The target is a B12-binding domain-containing protein, possibly just one domain of it: MKVVEKVREVNADIVAMSALLTTTMVHQKDVIEALEDIGIRSTVKVMVGGAPVTKEWVKQIGADGYSEDAIGAIKVAKQLLGQ

The starting design is an 82-residue minibinder: MPSFEVERDGDLIIVTRREENDEYIKFVFERAELPGYSLEELREIARRIRSFEEMEAWIERARREGRIPPGALPVIIAAKRQ

The site centres on a target strand, where Asp13, Ile14 and Ala16 form backbone hydrogen bonds with the binder's fourth strand. It also takes in helical surfaces, including target Lys2 to Val10 and Ala70 to Lys78. All structures and binding effects here are computed, with none measured in a laboratory. Each change is made to the binder, and each design is compared with the incumbent, the best design so far.

Q: How is binding expected to fare with Glu30→Ile and Phe52→Thr?

A: It is likely impaired, and no reliable pose emerges. Binder Phe52, on the second helix, rests against target Ile71 and Ile74, while Glu30, on the binder's third strand, only grazes target His27. Polar threonine may suit those isoleucines poorly, but the two changes cannot be separated.

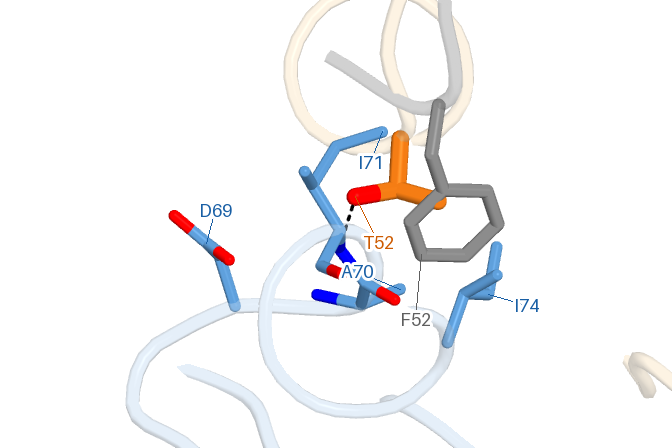
Phe52→Thr is shown with the old side chain gray, the new one orange, and target Asp69, Ala70, Ile71 and Ile74 blue. Here and below, any dashes link polar atoms that lie close in one sampled model; the text follows the consensus of the predictions, so the two can differ.

Q: How does Leu12→Lys compare with the incumbent?

A: It probably underperforms. Leu12, on the binder's second strand, lies against target Lys2. A lysine here would put positive charges side by side, although repulsion is only an inference because this design's placement is uncertain.

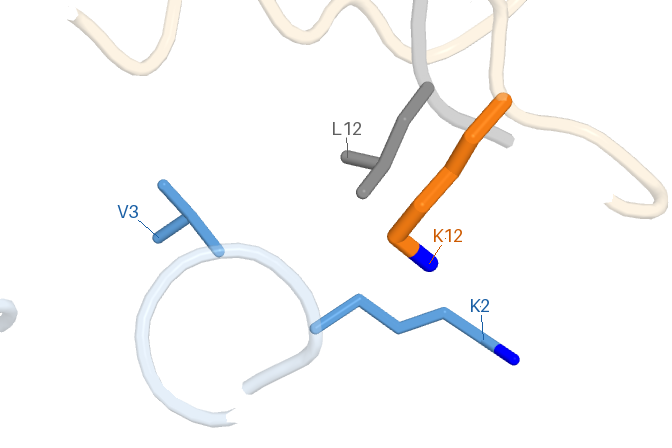
Leu12→Lys is laid onto the earlier pose beside target Lys2 and Val3.

Q: What happens to affinity with Tyr24→Thr?

A: Predicted affinity holds steady, and the incumbent stays. Tyr24, on the binder's third strand, touches target Val10 and hydrogen-bonds to its backbone. Threonine keeps no lasting contact and the pose shifts, so those interactions appear dispensable.

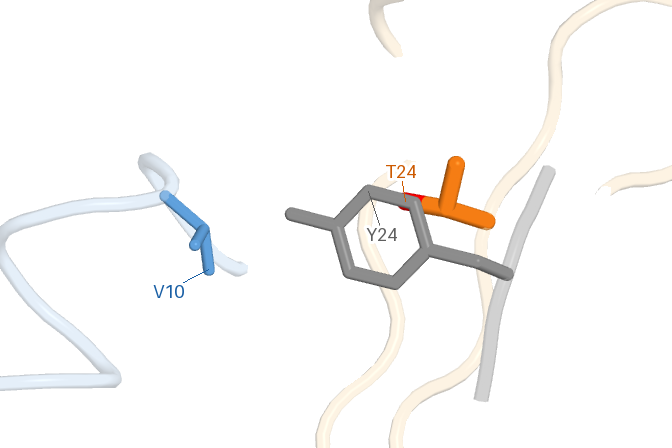
Tyr24→Thr is shown with target Val10.

Q: Does the Ala79→Tyr design bind more tightly than the incumbent?

A: Yes, it is predicted to bind far more tightly, and it becomes the incumbent. On the binder's fourth strand, alanine reaches only target Ala12, whereas tyrosine also covers Val10, plausibly burying more nonpolar surface. Elsewhere, binder Glu19 gains a salt bridge to target Lys78, and binder Tyr24 lets go of target Val10.

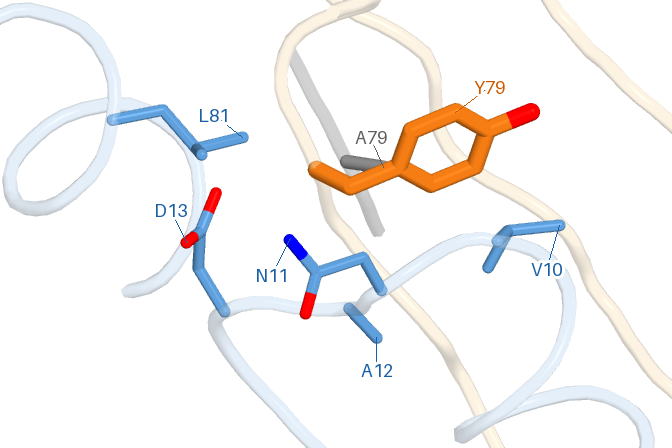
Ala79→Tyr is shown with target Val10, Asn11, Ala12, Asp13 and Leu81.

Q: Is Val75→Leu expected to enhance or reduce affinity?

A: It is expected to reduce it sharply. Val75, on the binder's fourth strand, nestles against target Val3 and Met17. Leucine is also hydrophobic but yields no dependable pose, suggesting that its extra length does not fit or that the strand prefers β-branched valine.

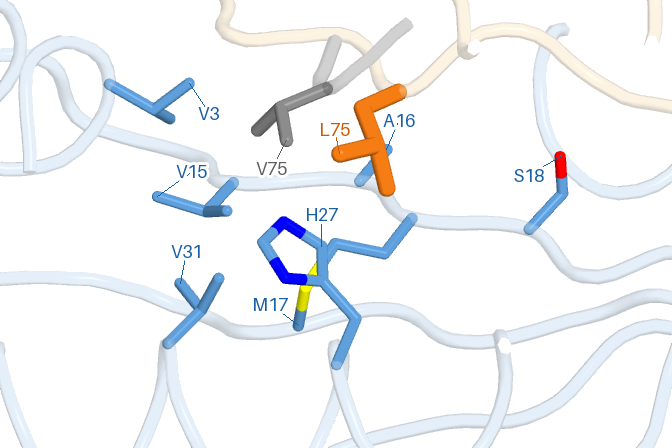
Val75→Leu is shown among target residues including Val3, Val15 and Met17.

Q: What is the expected outcome of Asp9→Lys?

A: Binding is likely much impaired, with no trustworthy pose. Asp9, on the binder's first strand, forms a salt bridge with target Lys6 while lying near target Glu9. Reversing the charge presumably costs more against that lysine than it gains from the glutamate.

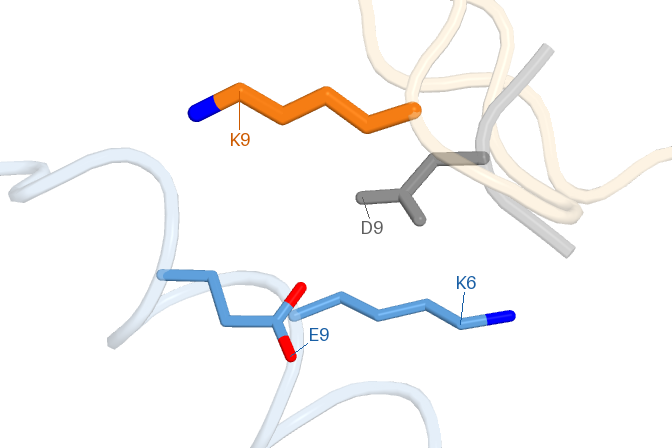
Asp9→Lys is shown with target Lys6 and Glu9.

Q: How does a design with Ile25→Asp and Glu56→Trp measure up?

A: It probably underperforms by a wide margin. Ile25, on the binder's third strand, brushes target Lys78, while aspartate finds no stable partner. On the binder's second helix, tryptophan contacts target Ala70 where glutamate meets Ile71. The pose shifts, shedding contacts with target Ile74, Lys78 and Leu81. Either the new charge or the new bulk could be responsible.

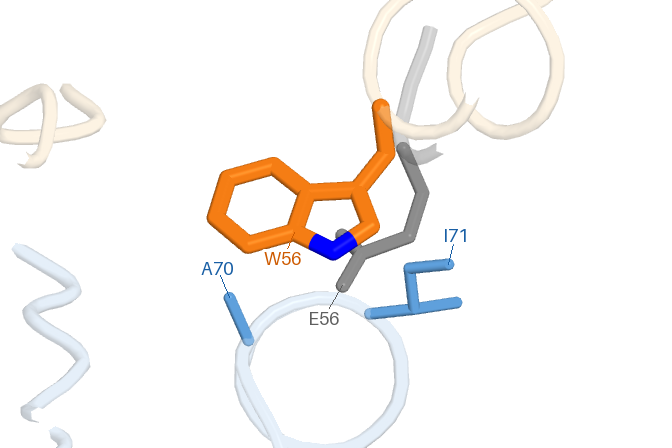
Glu56→Trp is shown with target Ala70 and Ile71.

Q: What happens to affinity with Arg63→Glu and Ile76→Leu?

A: Computed affinity falls steeply. Arg63, on the binder's second helix, leans on target Leu20, and binder Ile76 both touches target Ala16 and pairs with its backbone. Neither replacement holds a contact, and the pose moves. Disturbed strand pairing is a plausible cause, though neither change is tested alone.

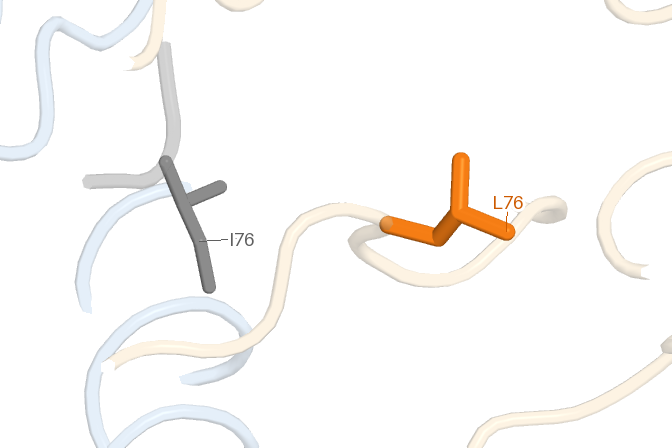
Ile76→Leu is shown with the old binder laid onto the new pose and no target residue near enough to draw.

Q: Do Phe52→Pro and Ala78→Pro make binding tighter?

A: No, modelled binding is far weaker, and the pose is unresolved. In the incumbent, Phe52 touches target Ile74, and binder Ala78 pairs with the backbone of target Asp13 and Ile14. Proline lacks the amide hydrogen that such pairing uses, which casts suspicion on position 78, though this design alone cannot settle it.

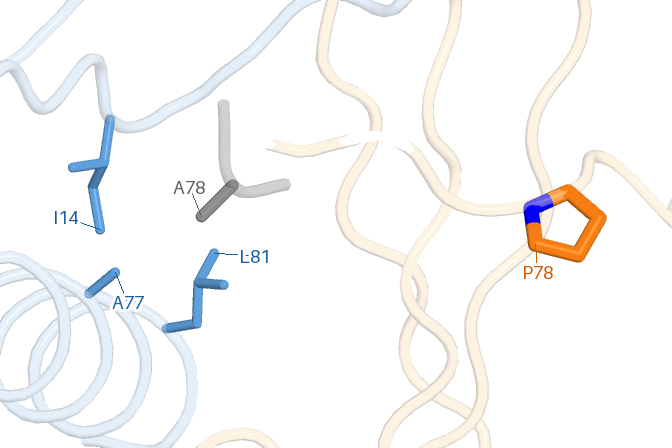
Ala78→Pro is laid onto the earlier pose near target Ile14, Ala77 and Leu81.

Q: Should Ala78→Leu with Tyr79→Val enhance or reduce affinity?

A: A large reduction is expected, with no convincing pose. Leucine may crowd the spot where binder Ala78 meets target Ile14, and valine may be too short to replace the ring over target Val10 and Ala12. Either or both could matter.

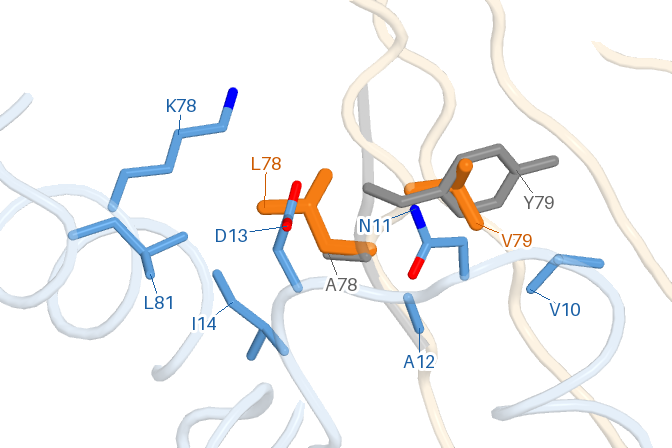
Ala78→Leu and Tyr79→Val are shown with target residues including Val10, Ala12 and Ile14.

Q: How is binding expected to fare with Phe52→Pro alone?

A: It is likely improved, and Pro52 joins Tyr79 in the incumbent. Proline sits against target Ile71 instead of Ile74. Binder Phe27 makes the same switch, and binder Glu53 gains a salt bridge to target Lys75. Binder Glu23 leaves target Leu81 and replaces binder Glu19 opposite target Lys78. The compact ring may let these surfaces settle together better. This also points to Ala78→Pro as the liability in the double-proline design.

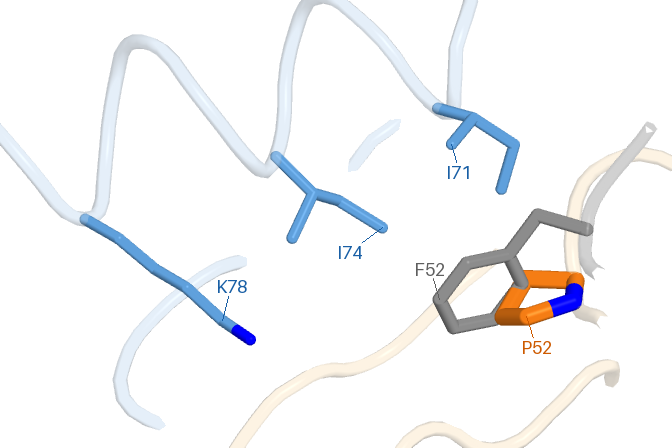
Phe52→Pro is shown with target Ile71, Ile74 and Lys78.

Q: How does Ile77→Phe compare with the incumbent?

A: It probably underperforms badly. Ile77, on the binder's fourth strand, fits among target Lys6, Val7 and Ala12. With phenylalanine the binder cannot be placed reliably, perhaps because a broad, rigid ring overfills that space.

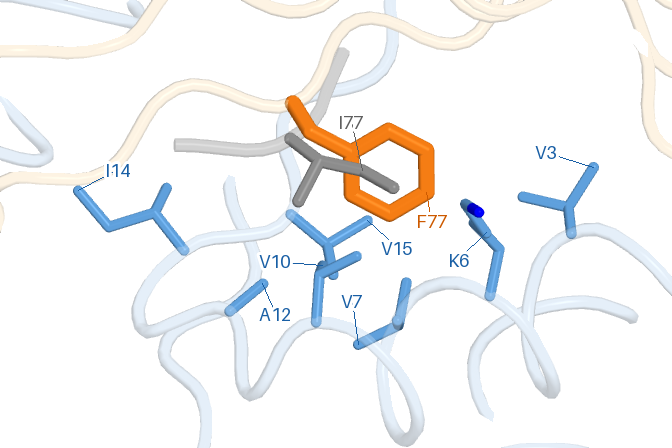
Ile77→Phe is shown among target residues including Lys6, Val7 and Ala12.

Q: What happens to affinity with Ile77→Val and Lys80→Arg?

A: Predicted affinity drops greatly. The shorter valine retains target Val7 but loses Lys6 and Ala12. Further along the binder strand, arginine still touches target Gln83, but Lys80's backbone hydrogen bond to target Asp13 disappears. Both losses may contribute.

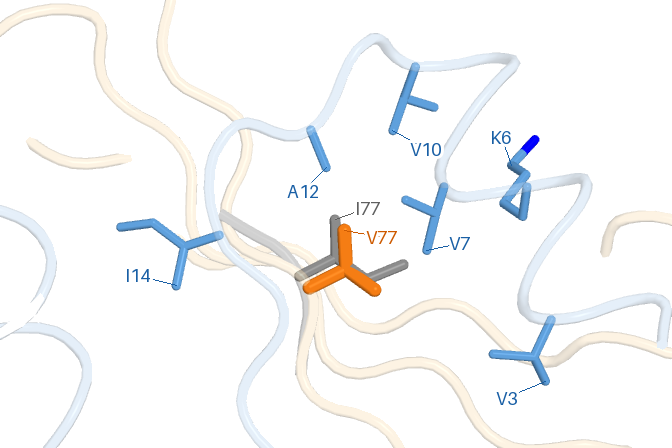
Ile77→Val is shown among target residues including Lys6, Val7 and Ala12.

Q: Does a design with Pro52→Phe and Lys80→Asn bind more tightly?

A: No, binding is predicted to be much weaker. Phenylalanine gives up target Ile71 and merely skims Ala70, while asparagine loses target Gln83 and the hydrogen bond to Asp13. Binder Phe27 and Glu53 lose the contacts gained with proline, though binder Lys26 picks up target Val10. Undoing the proline probably explains part of the drop.

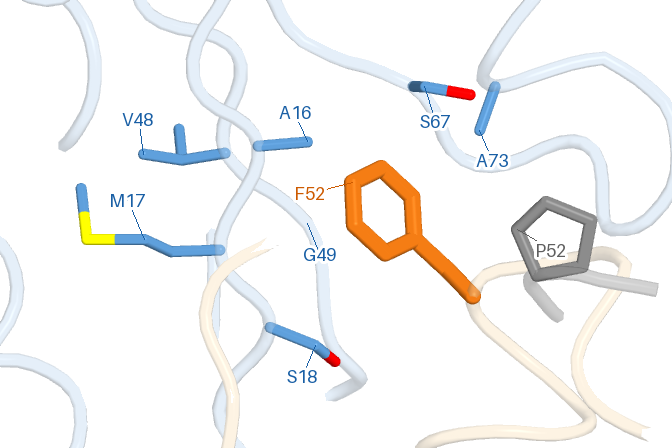
Pro52→Phe is shown with the old binder laid onto the new pose, near target residues including Ala16, Met17 and Ser18.

Q: Is Arg63→Ile expected to enhance or reduce affinity?

A: It is expected to be strongly reducing. Isoleucine hardly reaches target Leu20, and the links from binder Phe27 to target Ile71 and binder Glu53 to target Lys75 vanish. Even beside a leucine, arginine's reach, and perhaps its charge, seems to matter more than hydrophobicity.

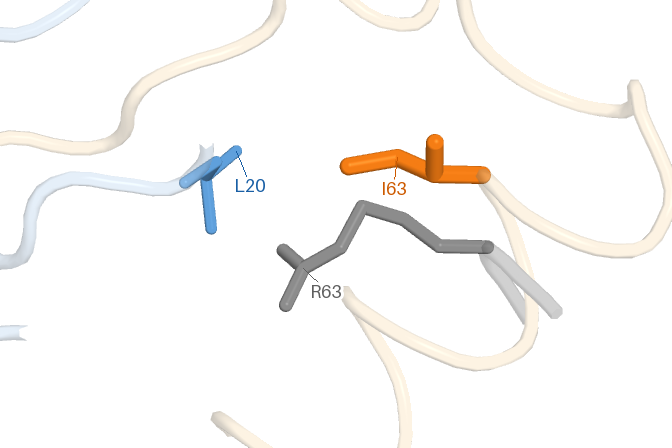
Arg63→Ile is shown with target Leu20.

Q: What is the expected outcome of Ile77→Gln with Tyr79→Met?

A: Binding is likely severely impaired. The binder adopts a different pose, with glutamine touching target Ala70 and hydrogen-bonding to its backbone, and methionine lacking a consistent partner. Both positions abandon the patch around target Val7, Val10 and Ala12, which plausibly suits a polar amide poorly, though the lost ring may also count.

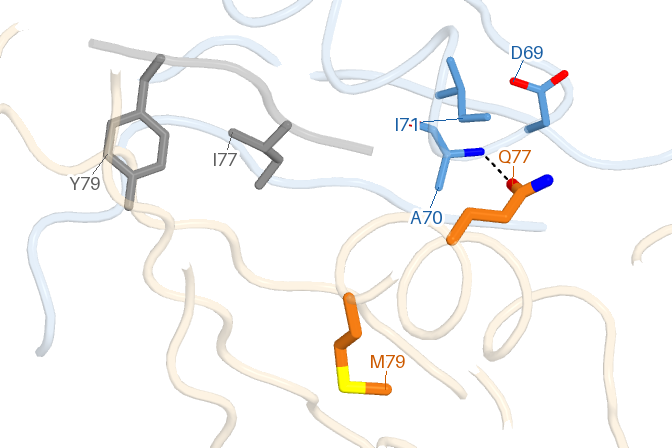
Ile77→Gln and Tyr79→Met are shown with the old binder laid onto the new pose, near target Asp69, Ala70 and Ile71.

Q: How do Asp9→Glu and Tyr79→Phe together compare with the incumbent?

A: They probably outperform it, and both are kept. Glutamate preserves the salt bridge to target Lys6, still near target Glu9, while phenylalanine holds target Val10 but releases Ala12. Binder Arg63 gains a hydrogen bond to the backbone of target Ser18, and binder Pro70 and Leu73 reach target Leu21 and Met17, respectively. Binder Ala78 stops packing against target Ile14, and binder Lys80 loses its bond to target Asp13. These mixed shifts do not reveal which change helps.

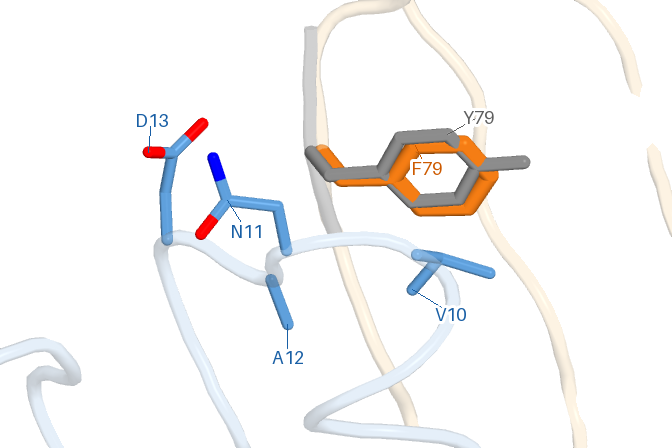
Tyr79→Phe is shown with target Val10, Asn11, Ala12 and Asp13.

The best design overall carries Asp9→Glu, Phe52→Pro and Ala79→Phe, has a confidently modelled interface, and is predicted to bind far better than the start: MPSFEVEREGDLIIVTRREENDEYIKFVFERAELPGYSLEELREIARRIRSPEEMEAWIERARREGRIPPGALPVIIAFKRQ

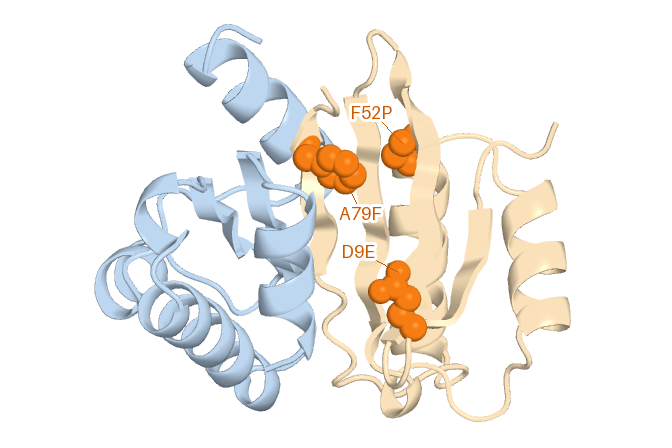
The final complex shows the target in pale blue, the binder in pale orange, and side chains that differ from the start as orange spheres.

The predictions favor a binder whose fourth strand pairs with target Asp13, Ile14 and Ala16 and presents closely fitted nonpolar side chains: Val75, Ile76, Ile77 and a small Ala78, followed by an aromatic ring at 79 over target Val10. Around that strand, they favor an acid at binder position 9 facing target Lys6, leucine at 12 against target Lys2, proline at 52 against target Ile71, and arginine at 63 reaching target Leu20. Binder Tyr24 appears to matter little.

They disfavor lysine at binder position 9 or 12, extra bulk at 75 or 77, proline at 78 and shorter side chains at 63. Smaller or polar residues at 77 also look risky, although that evidence comes only from paired changes.